# Reading side-chain substitutions in a minibinder against a VRR-NUC domain protein

The target was a VRR-NUC domain protein from Enterococcaceae, possibly one domain of a longer chain. Its binding site was a largely hydrophobic stretch of strands, bordered by loops and helices carrying charged residues.

Target sequence: MQIENDIENYLIRKTEMLGGLCLKFVSPGRRGVPDRIILIDGKTFFVELKRPGGFLRKDQLKMKEKFEKQGINVYVVDTKQKADVLLNITQQ

Starting binder, 67 residues in three helices: EEADEAANAAENKKDEGLSDETAFKRQAARLMRIVERRAGGSSKLRKTLSALERLMSRIFKILKADQ

All structures and outcomes were computed by prediction, and none was measured. Each variant was built from the best design so far, called the template, and compared with it.

## The central strands and a flanking helix

Relative to the starting design, I to Q at position 34 with I to T at position 59 was predicted to bind far better, and this variant became the template. Binder Q34 still lay against target L23, while the smaller T59 kept target F46 and F67 but left F25. Elsewhere, binder F24 reached target F25 and P28, binder L52 reached target L23, and some N-terminal contacts disappeared. The helices may have settled more favorably on the strands, though neither substitution could be credited alone.

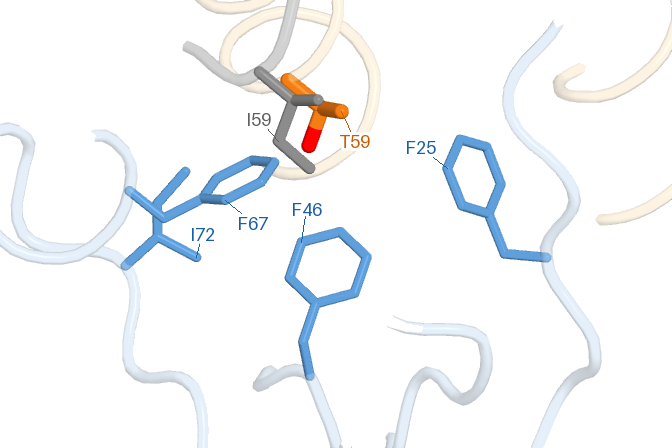
I to T at position 59, with the old side chain gray, the new one orange, and target F25, F46, F67 and I72 blue. These views use one predicted model apiece and draw its polar contacts as dashes; the text follows the consensus of the predictions, so the two can differ.

The variant with L to V at position 52 performed far worse than the template in the prediction. Leucine had spanned target L23 and L39, whereas valine reached only L39. Both side chains are hydrophobic, so the loss probably reflected valine's shorter reach, and perhaps its poorer fit in a helix.

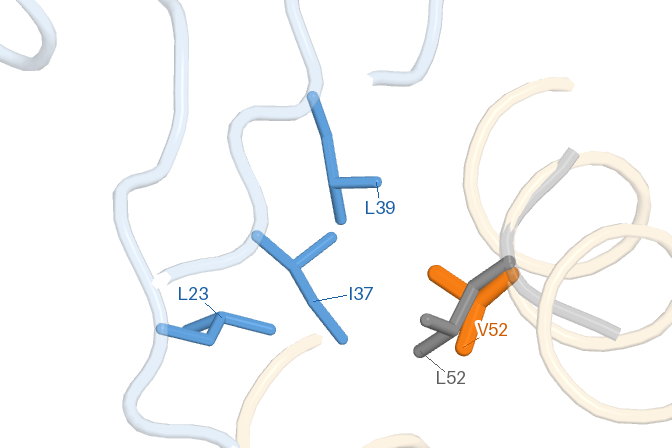
L to V at position 52, beside target L23, I37 and L39.

The binder was next changed by I to G at position 62 and D to N at position 66. A large impairment of predicted binding followed. Glycine gave up most of the isoleucine's contact with target F67 and Q70. Neutral asparagine hydrogen-bonded to target K66 but could not replace the aspartate's salt bridges to R30 and K66. Either loss could have mattered, as could glycine's tendency to loosen a helix.

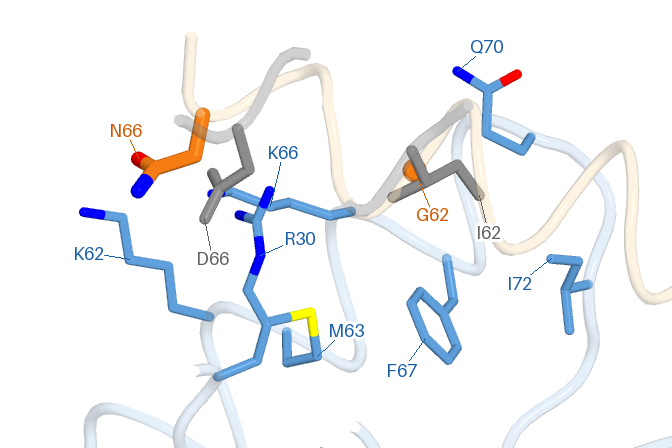
I to G at position 62 and D to N at position 66, near target R30, K66, F67 and Q70.

## Along the strand and loop from target L21 to P28

The model suggested that E to Q at position 1 with A to Q at position 23 left affinity higher than before, and both entered the template. Binder E1 had sat near the similarly negative target E16. Neutral Q1 instead touched target I12 and hydrogen-bonded to the backbone of C22. Position 23 met target P28 both before and after. Relief of charge repulsion was a plausible explanation, but the substitutions were not tested separately.

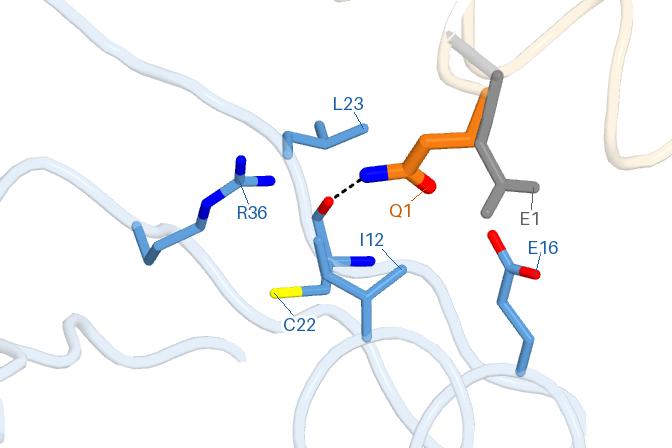
E to Q at position 1, near target I12, E16 and C22.

With E to N at position 5 and F to I at position 24, the modelled association was far weaker than in the template. Binder N5 traded a salt bridge with target R36 for a hydrogen bond to the backbone of target K24. Binder I24 retained target P28 but lost the aromatic contact with F25. Binder E2 took over the pairing with target R36, apparently without making up the difference.

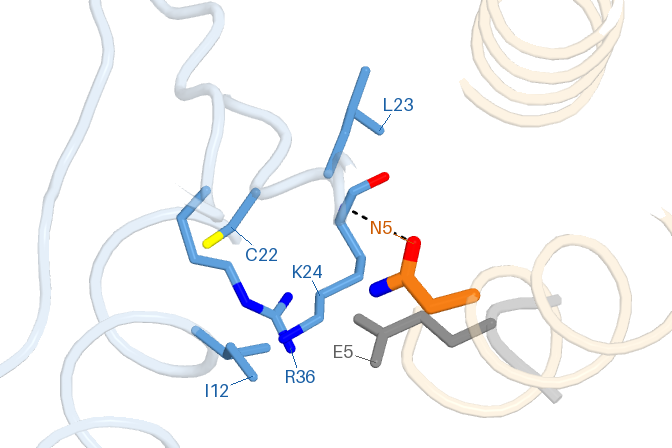
E to N at position 5, beside target K24 and R36.

The variant with L to A at position 31 was predicted to engage the target far less strongly than the template did. Leucine had rested on target L23, which alanine's methyl group hardly reached, and binder Q27 also lost target F25. This lone substitution suggested that the middle of the interface needed hydrophobic bulk here.

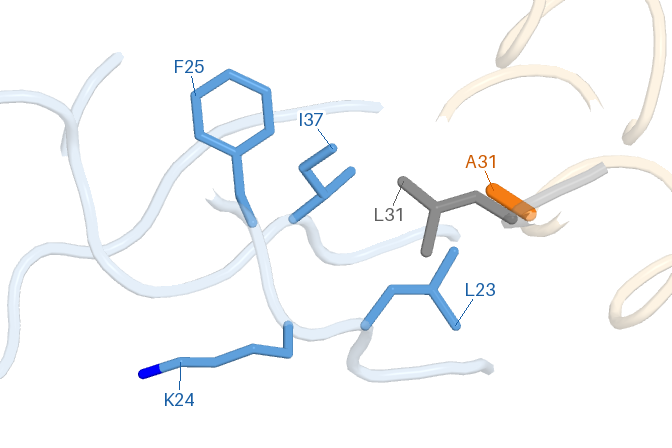
L to A at position 31, facing target L23, K24, F25 and I37.

## The hydrophobic center and its borders

Relative to the template, L to R at position 52 with I to M at position 62 was expected to bind far worse. The binder could not be placed reliably, so its new contacts were unknown. Binder L52 had nestled among target L23, I37 and L39, and binder I62 against target F67 and Q70. Burying a charged arginine in the first of these patches would probably have been costly.

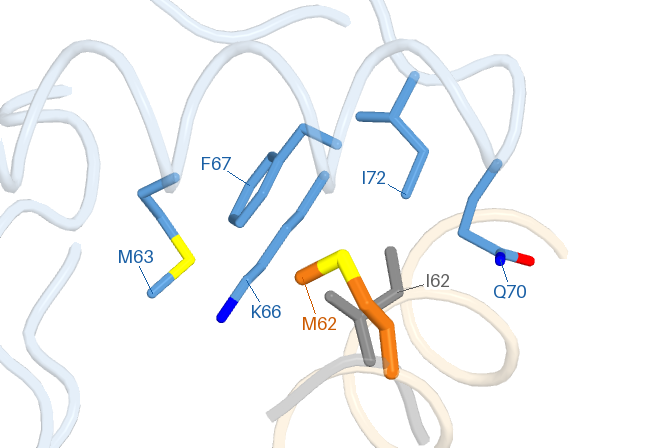
I to M at position 62, with target K66, F67 and Q70.

The variant with L to E at position 31 and Q to W at position 34 performed far worse than the template in the calculation. Binder E31 only grazed target L23 and K24, while W34 kept target L23 and added L21. A carboxylate is a poor partner for leucine, and the wider tryptophan contact apparently could not compensate.

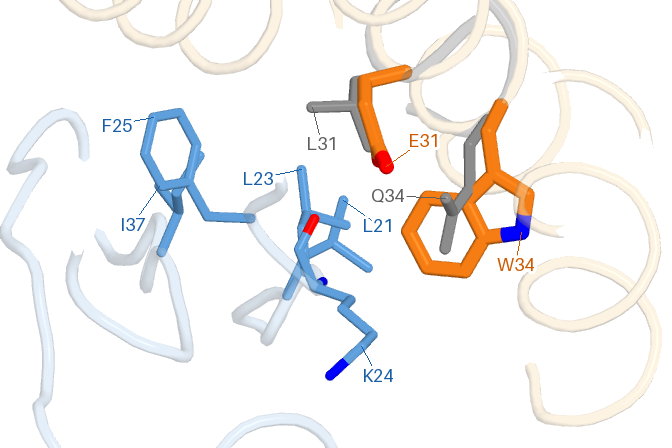
L to E at position 31 and Q to W at position 34, near target L21, L23 and K24.

The binder was then changed by E to W at position 5 and F to K at position 24. Predicted binding was severely impaired, and no dependable arrangement of the complex emerged. The variant lacked both the acid that had paired with target R36 and the ring that had covered target F25 and P28, but any structural explanation remained tentative.

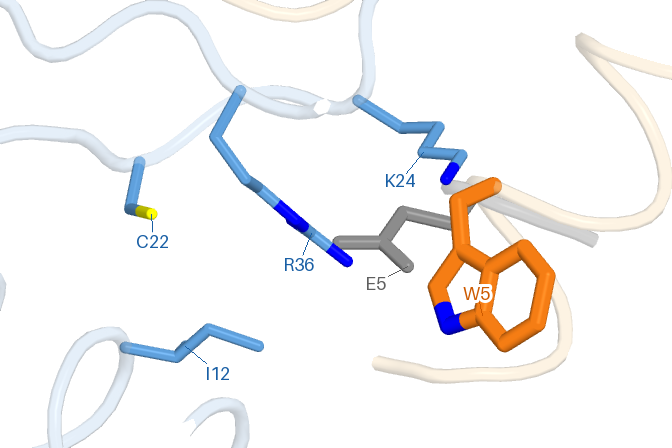
E to W at position 5, with target I12, C22, K24 and R36.

The model suggested that D to P at position 20 with F to L at position 60 left affinity about where it was, so the template was kept. Binder D20 had only brushed target P28 and G29, and proline brushed P28. Neither residue at position 60 held a lasting contact. There was probably little to lose at either position.

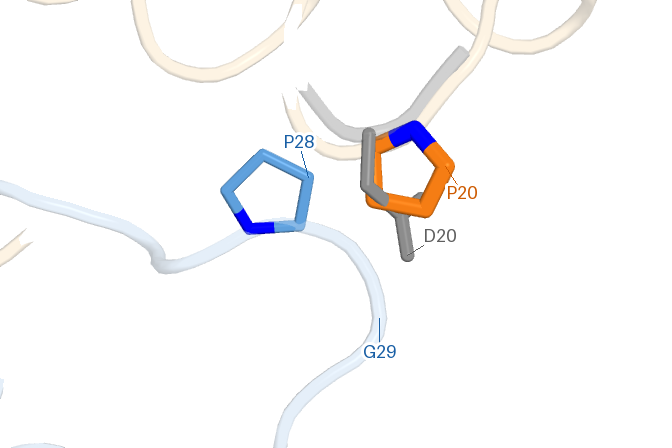
D to P at position 20, near target P28 and G29.

With D to N at position 20 and L to V at position 52, the computed association was weaker than in the template. Binder N20 stayed at the fringe of the target loop, while V52 kept target L39 but lost L23 and I37. Because this valine had already been unfavorable alone, it was the likelier cause.

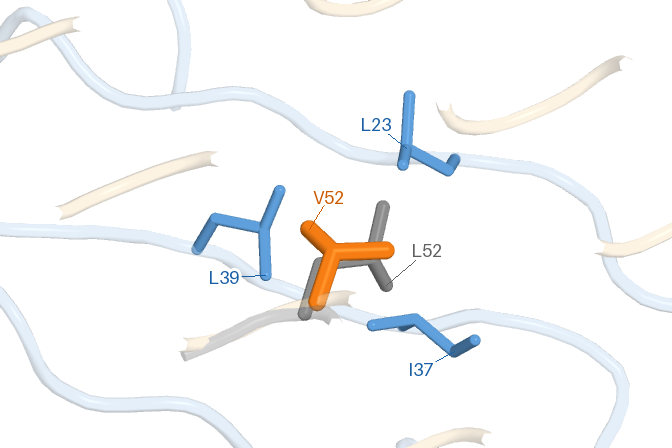
L to V at position 52, facing target L23, I37 and L39.

The variant with E to S at position 5 and L to A at position 55 was predicted to engage the target far less strongly than the template did. Serine forfeited the salt bridge to target R36. Binder L55 had filled a patch formed by target I37, T44, F46 and I72, of which alanine retained only T44. Lost charge pairing and lost hydrophobic burial may both have contributed.

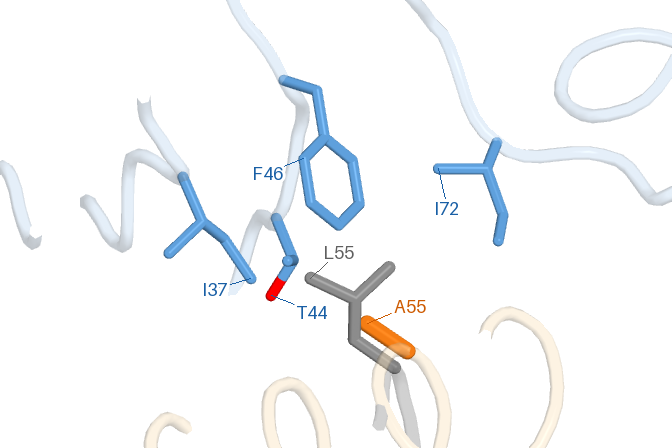
L to A at position 55, among target I37, T44, F46 and I72.

Relative to the template, L to Y at position 31 was predicted to bind worse. Tyrosine kept target L23, added I37 and hydrogen-bonded to the backbone of K24. However, binder F24, Q27 and Q34 lost their contacts with target P28, F25 and L23, respectively. The larger ring may have displaced its neighbors, a reminder that local gains can cost contacts elsewhere.

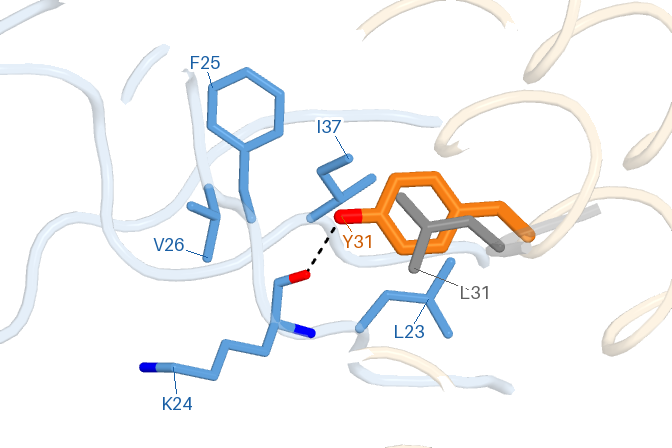
L to Y at position 31, beside target L23, K24, F25 and I37.

## Around target R30 and the helix bearing K66

The variant with R to F at position 58 and D to H at position 66 performed worse than the template in the prediction. Binder F58 still leaned on target I72 but lacked arginine's hydrogen bond to the backbone of Q70. Binder H66 made hydrogen bonds with target R30 and K66 in place of salt bridges. As with asparagine, this was consistent with those positive residues preferring an acidic partner.

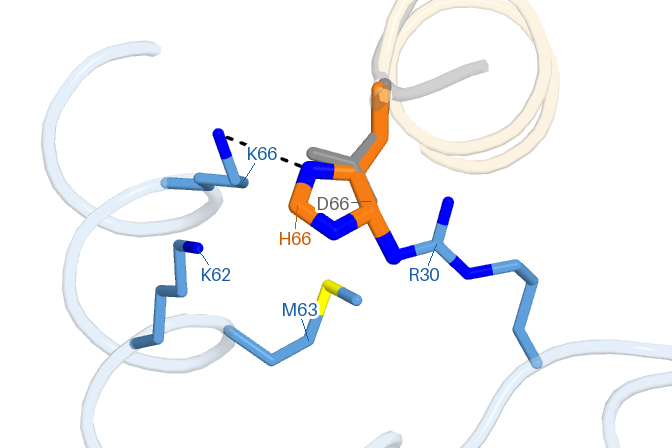
D to H at position 66, near target R30 and K66.

The binder was changed by D to E at both positions 4 and 20, with essentially no net effect on predicted binding, and the template stayed. Position 4 had no persistent target contact either way. Binder E20 skimmed target P28 and G29 much as aspartate had, and only faintly reached R30.

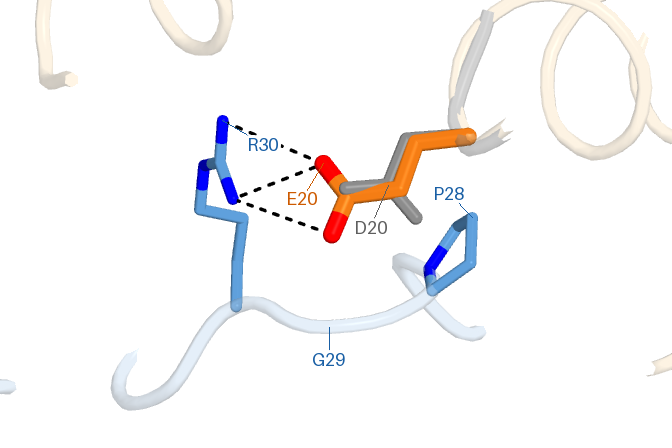
D to E at position 20, near target P28, G29 and R30.

The model suggested that D to K at position 20 with I to S at position 62 left affinity lower than before. Binder K20 remained marginal, although it brought a positive charge near target R30. Binder S62 kept target F67 but lost Q70, and binder R58 lost its hydrogen bond to that same residue. Since position 20 had tolerated proline and glutamate, the small, polar serine was the more likely cause.

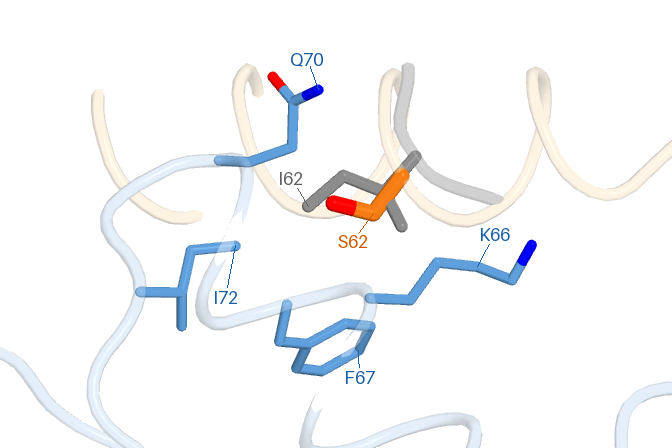
I to S at position 62, beside target K66, F67, Q70 and I72.

## The edges at target L21 and P28

With A to L at position 39, the modelled association was stronger than in the template, and the substitution was carried forward. Alanine had made no stable contact, whereas the binder's new leucine reached target L21. The longer side chain probably helped by covering more hydrophobic surface while leaving other contacts intact.

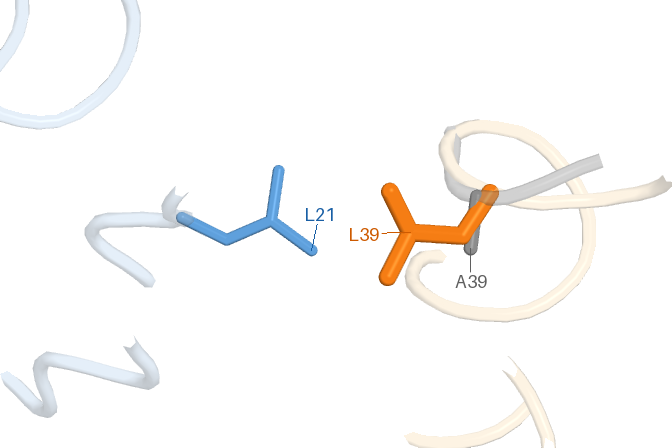
A to L at binder position 39, beside target L21.

The variant with Q to R at position 23 was predicted to engage the target about as strongly as the new template did, and was not kept. Both side chains lay against target P28, so the added charge apparently offered little. A new contact between binder L63 and target V33 brought no evident benefit.

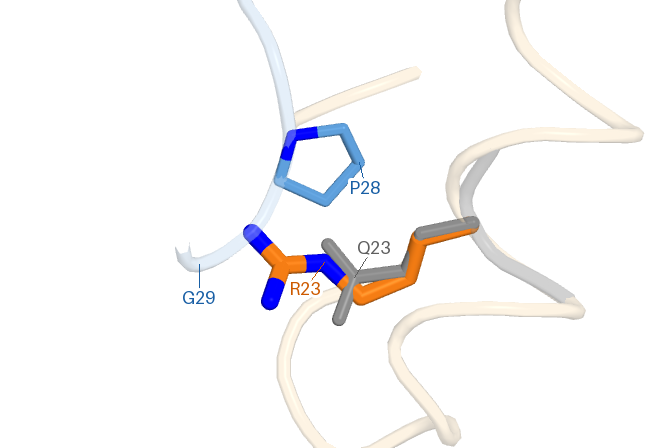
Q to R at position 23, near target P28 and G29.

Relative to the template, R to K at position 38 was expected to bind about the same, and arginine was retained. Lysine preserved the contact with target L21 but dropped the salt bridge to E16, suggesting that this charge pair contributed little.

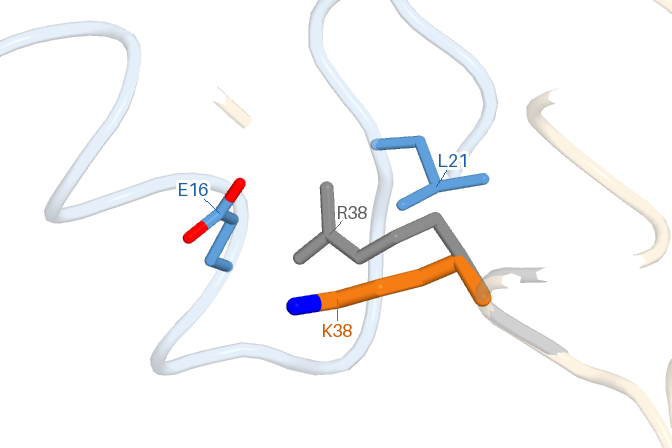
R to K at position 38, beside target E16 and L21.

## The whole interface

The best design carried E to Q at position 1, A to Q at position 23, I to Q at position 34, A to L at position 39 and I to T at position 59. It was predicted to bind far better than the start, with a confidently modelled interface.

Final sequence: QEADEAANAAENKKDEGLSDETQFKRQAARLMRQVERRLGGSSKLRKTLSALERLMSRTFKILKADQ

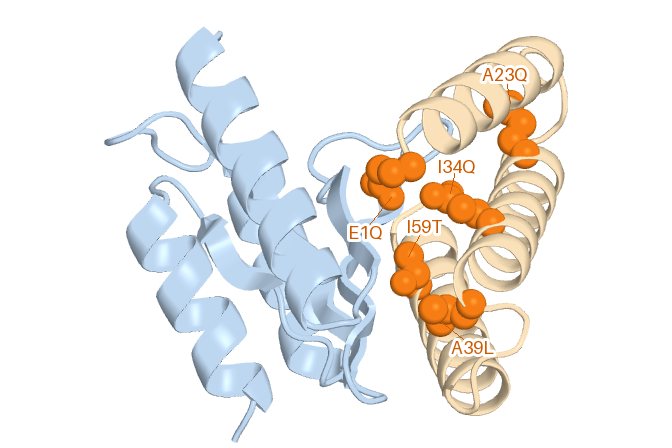
The final complex, with the target pale blue, the binder pale orange, and side chains that differ from the start as orange spheres.

For this target, the predictions favored well-fitted hydrophobic side chains over the strands. The clearest evidence was for leucine at binder positions 31 and 52, against target L23, and at binder position 39, against target L21. Paired substitutions also supported binder L55, F24 and I62, though less directly. Binder Q34 and T59 were favored together, as were Q1 and Q23.

Around that center, the predictions appeared to favor acids at binder position 5, facing target R36, and position 66, facing target R30 and K66, although neither was changed alone. Binder positions 4, 20, 23, 38 and 60 tolerated some variation. The changes to avoid, as modelled, were shrinking the central leucines, placing a charge among them, enlarging position 31 to tyrosine, and removing the acidic partners of the target's positive rim.